Researcher: The target is a polymerase nucleotidyl transferase domain-containing protein from Pseudomonadota.

Target sequence: MYKGWPMIDLREKDRKAICALAASIFPKGAEIWAYGSRVKGTNHDTSDLDLVVRFPEQQSRAEGFSQLADFIEALRDSNIPIIVQVMAWHGIPEHFKTNIQSCYQVLWPVGSDDHG

Starting nanobody, numbered sequentially: EVQLVESGGGVVQPGGSLRLSCAASGFTFSKHSMHWVRQAPGKGPEWVSSISKKGSVMLYADSVKGRFTISRDNSKNTLYLQMNSLRPEDTALYYCARTVRRPPSDDFDTSSLDYSSQGTLVTVSS

Predicted complex (target, then binder):
Amino acid sequence: MYKGWPMIDLREKDRKAICALAASIFPKGAEIWAYGSRVKGTNHDTSDLDLVVRFPEQQSRAEGFSQLADFIEALRDSNIPIIVQVMAWHGIPEHFKTNIQSCYQVLWPVGSDDHG
Amino acid sequence: EVQLVESGGGVVQPGGSLRLSCAASGFTFSKHSMHWVRQAPGKGPEWVSSISKKGSVMLYADSVKGRFTISRDNSKNTLYLQMNSLRPEDTALYYCARTVRRPPSDDFDTSSLDYSSQGTLVTVSS
């Protein structure tokens, strides 16, 4: 099974655009996880990209909501041709968190965060 | 000299409506996301709503979804909160706030919001 490539079924151009926006908006210690069909390999080309943001524990809730609102707006203003659904980790039901944790990939930050 | 001046509060009956305004000055309003926060008597601050820089993305606390609407007019440097179907538990001092930019250092930074100390009082009672 080819688990390391591609980890998320997403155009490289779109992945780079999303990561650049995240870097400009979210603080160090935040992570963006992809989940849903594009991670499970059950997606179509037009499927939504499902994202959740995990904020650093020490960040205030107001800061997180500001960053989330600005991120969603930046995604809307971008050239990304699919719907990107974004939620905050602390705002979702516990059973949904369990489902995400069973099958996700870290979209941002990029690089050596690859893990076995 | 960041200034945020709230208005529009008052006394209303349950089920009533109010529209809060927040006049902003001393900064480039359109470059900041904005927030409404409230503080009920004897309680800590509670986040109510946030709006993106251009005003196209609005987030709400579960307690106010479907009843409150945040909006902004960047040409007038003004933030709004339309409050409908008001309940006694909405009674609070309401503040608008601007998000403070996070420093790029490794230091832990809990800075959050610039807001006025005044606020506008909303009282919902029969």
């Amino acid at each position: 099974m080819y688990k390391g490539w591609p980890m998320i079924d997403l155009r490289e151009k779109d992945r780079k655009a999303i990561c650049a926006l995240a870097a400009s908006i979210f603080p160090k210690g935040a992570e963006i996880w992809a989940y849903g069909s594009r991670v499970k390999g059950t997606n179509h080309d037009t499927s939504d990209l499902d994202l959740v943001v995990r904020f650093p524990e020490q960040q205030s809730r107001a800061e997180g909501f500001s960053q989330l609102a600005d991120f969603i707006e930046a995604l809307r203003d971008s050239n990304i041709p699919i719907i990107v659904q974004v939620m905050a980790w602390h705002g979702i039901p516990e059973h949904f968190k369990t489902n995400i944790q069973s099958c996700y990939q870290v979209l941002w930050p990029v690089g050596s965060d690859d893990h076995g | 000299e960041v200034q945020l001046v709230e208005s529009g509060g008052g006394v209303v009956q349950p089920g009533g409506s109010l529209r809060l305004s927040c006049a902003a000055s001393g900064f480039t309003f359109s470059k900041h996301s904005m927030h409404w926060v409230r503080q009920a008597p004897g309680k800590g601050p509670e986040w109510v709503s946030s709006i993106s820089k251009k005003g196209s993305v609005m987030l709400y606390a579960d307690s106010v979804k479907g009843r409150f609407t945040i909006s902004r007019d960047n040409s007038k440097n003004t933030l709004y909160l339309q409050m409908n179907s008001l309940r006694p538990e909405d009674t609070a001092l309401y503040y608008c706030a601007r998000t403070v930019r996070r420093p790029p250092s490794d230091d832990f930074d809990t800075s959050s919001l610039d807001y006025s100390s005044q606020g506008t009082l909303v009282t919902v009672s029969s």

Modeller: Every structure and change in binding here is a computational prediction, unconfirmed by measurement.

Researcher: How would R102L/S112G in the binder change its interaction with the target?

Modeller: It likely wouldn't change predicted binding, so the start remains the incumbent, our best design so far. Neither arginine nor leucine at binder position 102 holds a steady contact, and position 112 only grazes the target before and after.

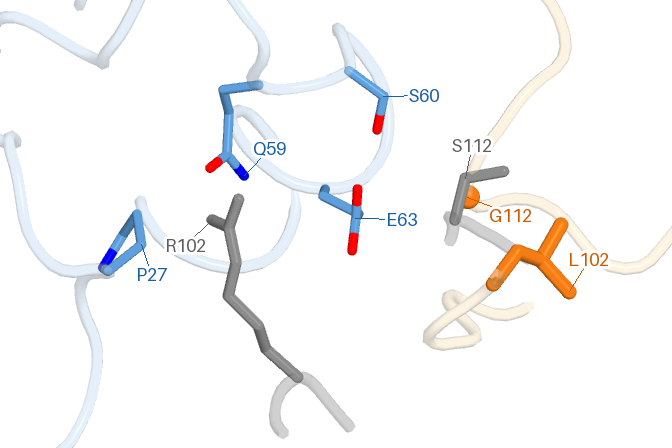
R102L/S112G, with old side chains gray, new ones orange, and target Gln59, Ser60 and Glu63 blue. The close-ups each come from a single predicted structure, whose polar contacts are dashed; the text follows the consensus of the predictions, so the two can differ.

Researcher: Does the K54H/D109N variant show enhanced affinity over the incumbent?

Modeller: No, predicted affinity is comparable, and the incumbent stays. Binder His54 still rests against target Glu73, but lacks the lysine's salt bridge to target Asp77. Binder positions 54 and 56 lose backbone hydrogen bonds to Glu73, and position 109 loses a faint contact. The contacts don't explain why this costs so little.

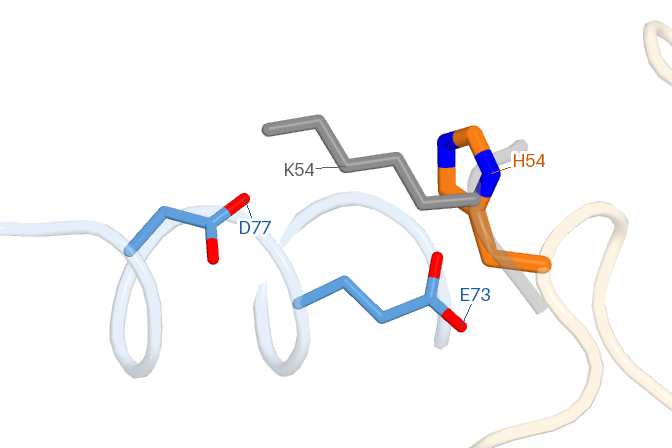
K54H with target Glu73 and Asp77.

Researcher: True or false: with L59D/D106E, the binder no longer binds as well as the incumbent.

Modeller: False; it is predicted to bind better and becomes the incumbent. Binder Leu59 lies against target Phe65, Leu68 and Ala69. Asp59 keeps the Phe65 contact and forms a salt bridge with target Arg61. The pose shifts, bringing binder His35 against target Ala62 and binder Trp47 against Arg61. Binder position 106 has no stable contact either way, so the new charge pair is the likelier cause, though the replacements come together.

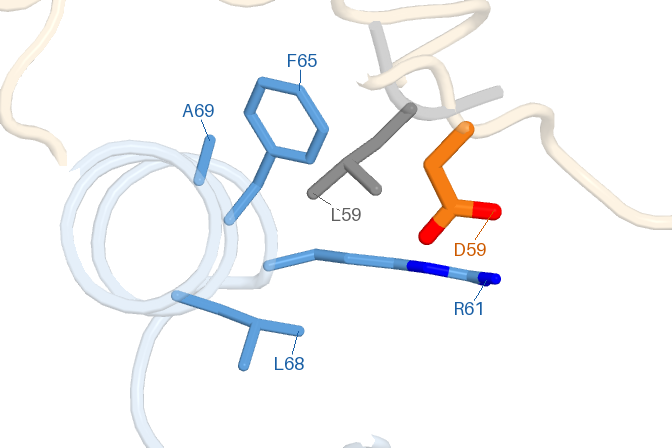
L59D with target Arg61, Phe65, Leu68 and Ala69.

Researcher: Compared with the incumbent, does the D59N version have improved binding?

Modeller: No, predicted binding declines sharply, and no reliable pose emerges. Asparagine is about the size of aspartate but neutral, which suggests that the negative charge near target Arg61 matters. The binder keeps Asp59.

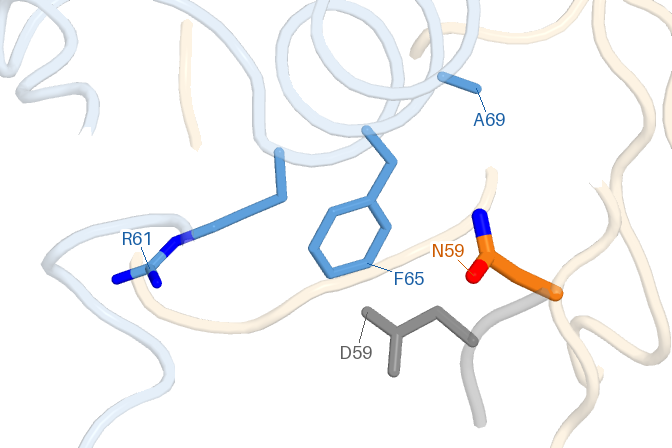
D59N with target Arg61, Phe65 and Ala69.

Researcher: Is S52R/S56N/F108H predicted to strengthen or weaken binding?

Modeller: It is predicted to weaken it greatly, with no trustworthy pose to inspect. In the incumbent, binder Ser52 and Ser56 hydrogen-bond to target Glu73, Ser56 also bonds to target Arg76, and binder Phe108 has no lasting contact. Larger side chains may not fit where the serines sit, but no single replacement can be blamed.

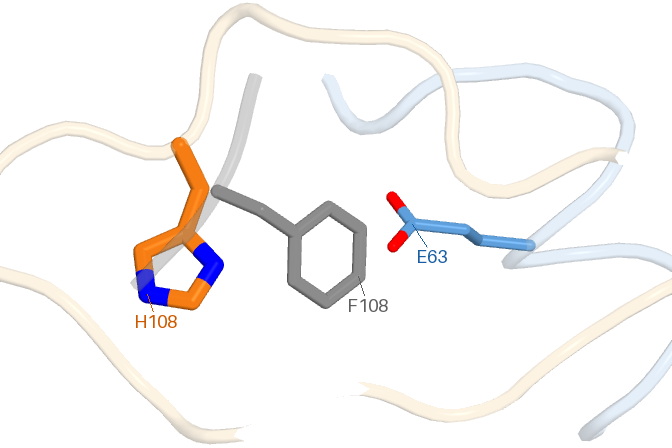
F108H with target Glu63, the variant laid onto the earlier design's pose.

Researcher: How would S112G alone change the interaction?

Modeller: It would be expected to strengthen it, and this variant becomes the incumbent. Binder Ser112 presses against target Glu63, whereas glycine only brushes target Ser60 and Ala62. Binder Ser33 takes over from binder Thr99 in hydrogen-bonding to target Ser66, binder Lys53 meets target Asp70, and binder Ser56 regains its backbone bond to target Glu73. Glycine may let the loop settle differently. It brings no gain alongside R102L in the starting design, so its benefit seems to depend on context.

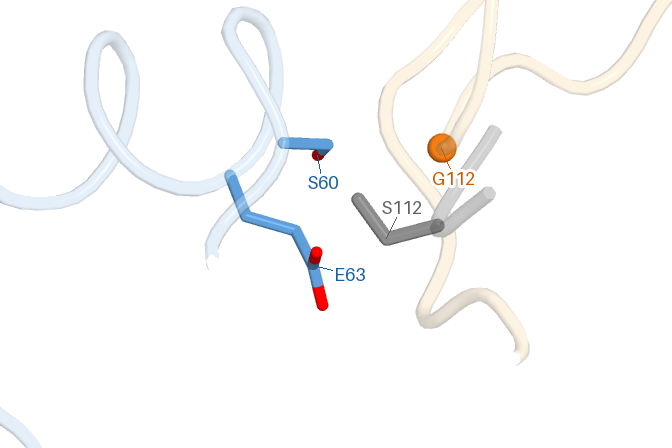
S112G with target Ser60 and Glu63.

Researcher: Does S33L/S56A/S111D show enhanced affinity over the incumbent?

Modeller: No, predicted affinity is greatly diminished. Binder Leu33 still touches target Phe65 and Ser66 but loses the hydrogen bond to Ser66. Binder Ala56 keeps its backbone bond to target Glu73 but has no hydroxyl for Glu73 and Arg76. Binder Asp111 stays peripheral, though near the acidic target Glu63. Removing two bonding hydroxyls plausibly contributes to the loss.

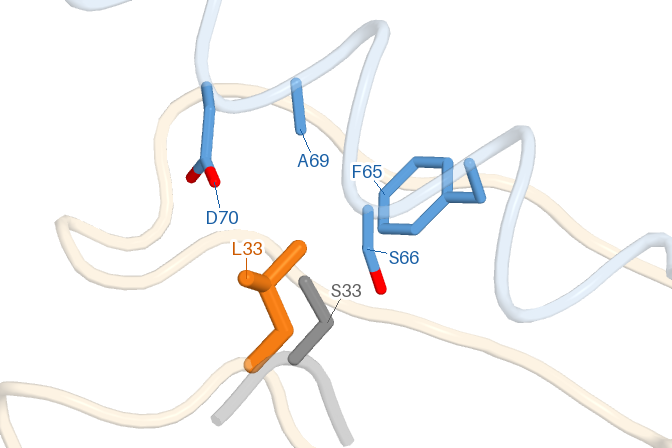
S33L with target Phe65, Ser66, Ala69 and Asp70.

Researcher: True or false: with S56D/V100S/R102F, the binder no longer binds as well as the incumbent.

Modeller: True, it is predicted to bind far less well. Binder Asp56 trades serine's hydrogen bonds for a salt bridge to target Arg76, but puts a negative charge beside target Glu73, and that repulsion may outweigh the bridge. The pose shifts, and binder Val57 leaves target Ile72. Binder position 100 loses a light contact, while 102 still has no steady partner.

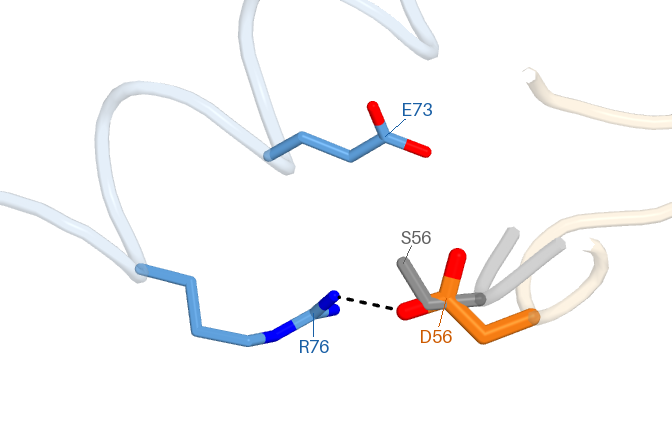
S56D with target Glu73 and Arg76.

Researcher: Compared with the incumbent, does R102L alone improve binding?

Modeller: No, predicted binding is on a par, so the binder keeps Arg102. The arginine has no steady contact and leucine merely skims target Glu63, which suggests that neither contributes much.

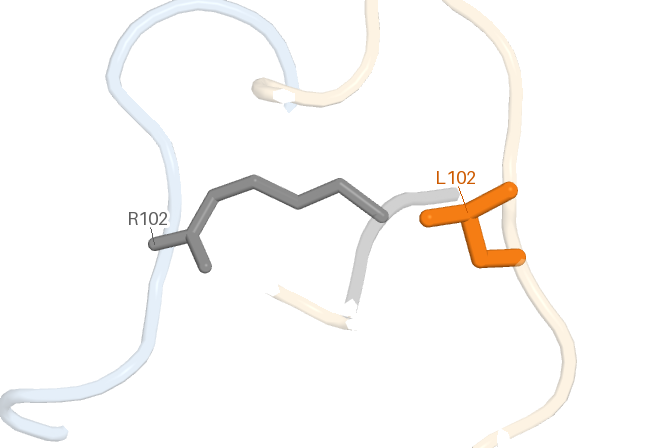
R102L, with the old binder laid onto the new pose and no target residue close enough to draw.

Researcher: Is R101K/R102L predicted to strengthen or weaken binding?

Modeller: Neither; predicted binding stays about the same, and neither replacement is kept. Lysine at binder position 101 preserves both the positive charge and the glancing contact with target Glu63, while binder Leu102 finds no stable partner.

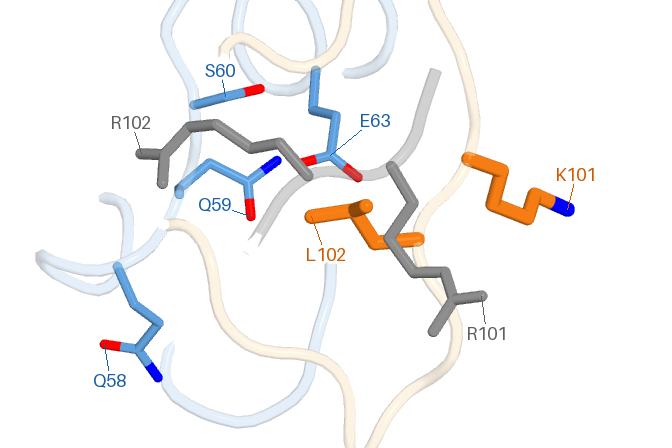
R101K/R102L with target Gln58, Gln59, Ser60 and Glu63.

Researcher: How would S33Y/M58T/R102F change the interaction?

Modeller: It would weaken predicted binding greatly. Binder Tyr33 hydrogen-bonds to target Asp70 and the backbone of target Ser66, binder Phe102 reaches target Ala62, and binder position 58 remains marginal. However, the pose shifts: binder His35 leaves Ala62, and binder Lys53 loses its packing and salt bridge with Asp70. The bulky tyrosine may be making its contacts at the expense of better ones.

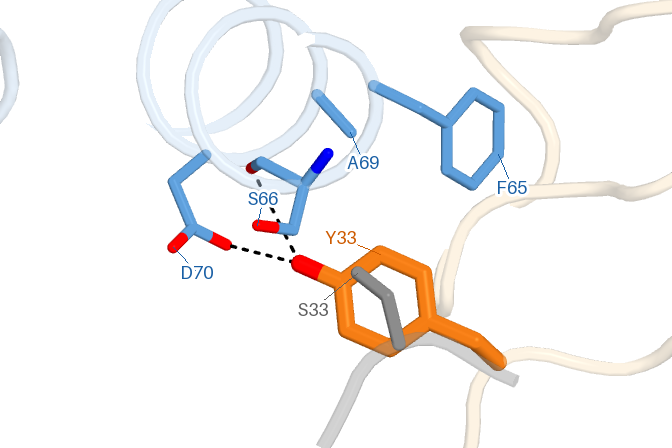
S33Y with target Phe65, Ser66, Ala69 and Asp70.

Researcher: Does S33G/F108L/L113Y show enhanced affinity over the incumbent?

Modeller: Yes, predicted affinity is enhanced, and all three replacements carry forward. Binder Gly33 gives up serine's packing and its hydrogen bond to target Ser66, but binder Thr99 now bonds to Ser66 and binder Val100 settles against target Glu63. Binder Leu108 loses phenylalanine's contact with target Gln59, and binder Tyr113 lies on target Ala62 as leucine does. Extra room at position 33 may allow a better fit, although the credit can't be divided.

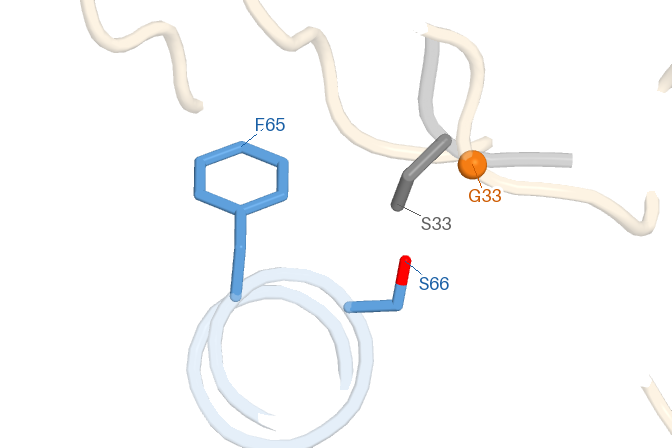
S33G with target Phe65 and Ser66.

Researcher: True or false: with G33W/S56R/Y113F, the binder no longer binds as well as the incumbent.

Modeller: True, it is predicted to bind far less well, and it can't be placed with confidence. Tryptophan may crowd target Ser66, while arginine removes the binder hydroxyl that bonds to target Glu73 and Arg76. Y113F, beside target Ala62, is chemically milder, but its effect isn't isolated.

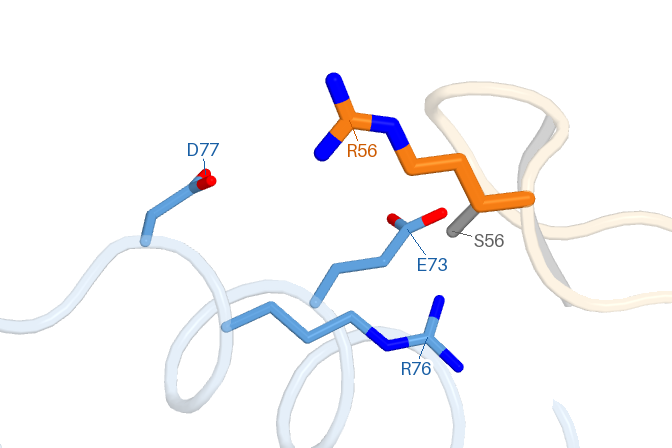
S56R with target Glu73, Arg76 and Asp77, the variant laid onto the earlier design's pose.

Researcher: Compared with the incumbent, does K53H/S56D/D59E improve binding?

Modeller: No, predicted binding declines steeply. Binder His53 loses lysine's contact with target Asp70, while binder Glu59 keeps the contact with target Phe65. Binder Asp56 again pairs with target Arg76, but binder positions 52, 54 and 56 all lose hydrogen bonds to target Glu73, and binder Lys54 loses its bridge to target Asp77. Disruption of that polar network is a likely cause.

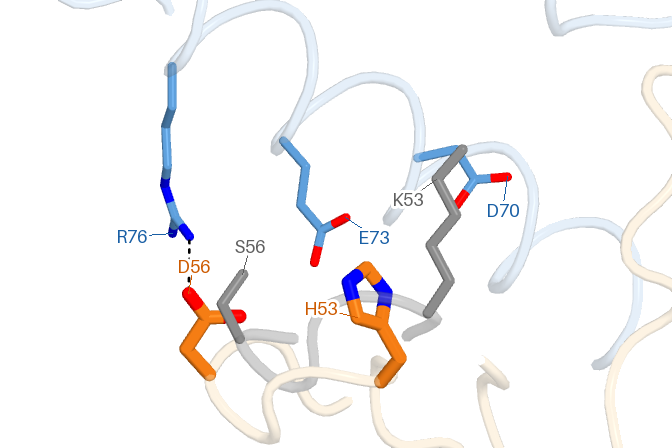
K53H/S56D with target Asp70, Glu73 and Arg76.

Researcher: Is S56R/S111G predicted to strengthen or weaken binding?

Modeller: It is predicted to weaken it, so the incumbent stands. Binder Arg56 forms salt bridges with target Glu73 and Asp77, but gives up serine's side-chain hydrogen bonds and approaches the positive target Arg76. Binder position 111 hardly touches the target either way. With opposite charges side by side on the target, either charge at position 56 probably meets some repulsion.

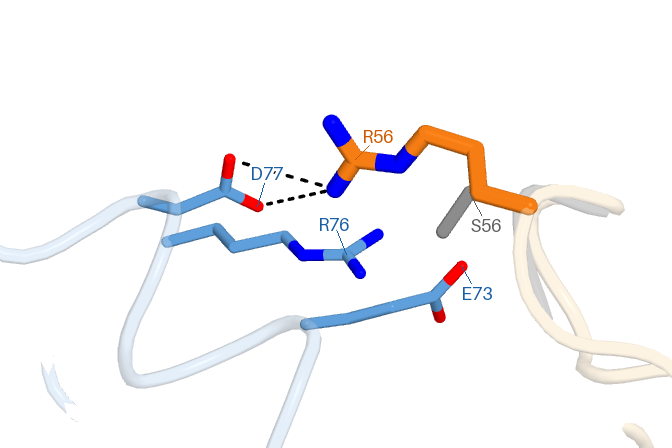
S56R with target Glu73, Arg76 and Asp77.

Researcher: Which design is best overall?

Modeller: The one carrying S33G/L59D/D106E/F108L/S112G/L113Y. It is predicted to bind far better than the start, with a confidently modelled interface.

Final sequence: EVQLVESGGGVVQPGGSLRLSCAASGFTFSKHGMHWVRQAPGKGPEWVSSISKKGSVMDYADSVKGRFTISRDNSKNTLYLQMNSLRPEDTALYYCARTVRRPPSEDLDTSGYDYSSQGTLVTVSS

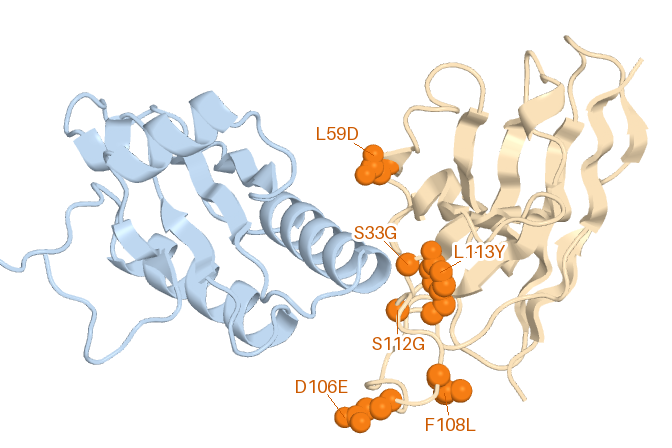
The final complex, with the target pale blue, the binder pale orange, and side chains that differ from the start as orange spheres.

Researcher: What does this target want from a binder?

Modeller: The predictions favor a close fit along the target's helical surface from Arg61 to Asp77. Near one end, they favor aspartate over asparagine at binder position 59. Its charge seems important, although in the final model it rests on target Phe65 without the earlier Arg61 salt bridge. Binder His35, Trp47, Ser50, Val57, Val100 and Tyr113 supply packing, and binder Thr99 hydrogen-bonds to target Ser66.

At the other end, they favor small, neutral hydroxyl side chains: binder Ser52 and Ser56 bond to target Glu73, and Ser56 also reaches target Arg76. Binder Lys53 and Lys54 meet target Asp70 and Asp77, though histidine appears tolerated at 54. Glycine suits binder positions 33 and 112 in this setting, while the replacements at 101 and 102 offer no evident gain.

The predictions argue against bulk at binder position 33 and against replacing binder Ser56. Every such variant fares worse, even when it adds salt bridges or hydrogen bonds, although each also carries other replacements.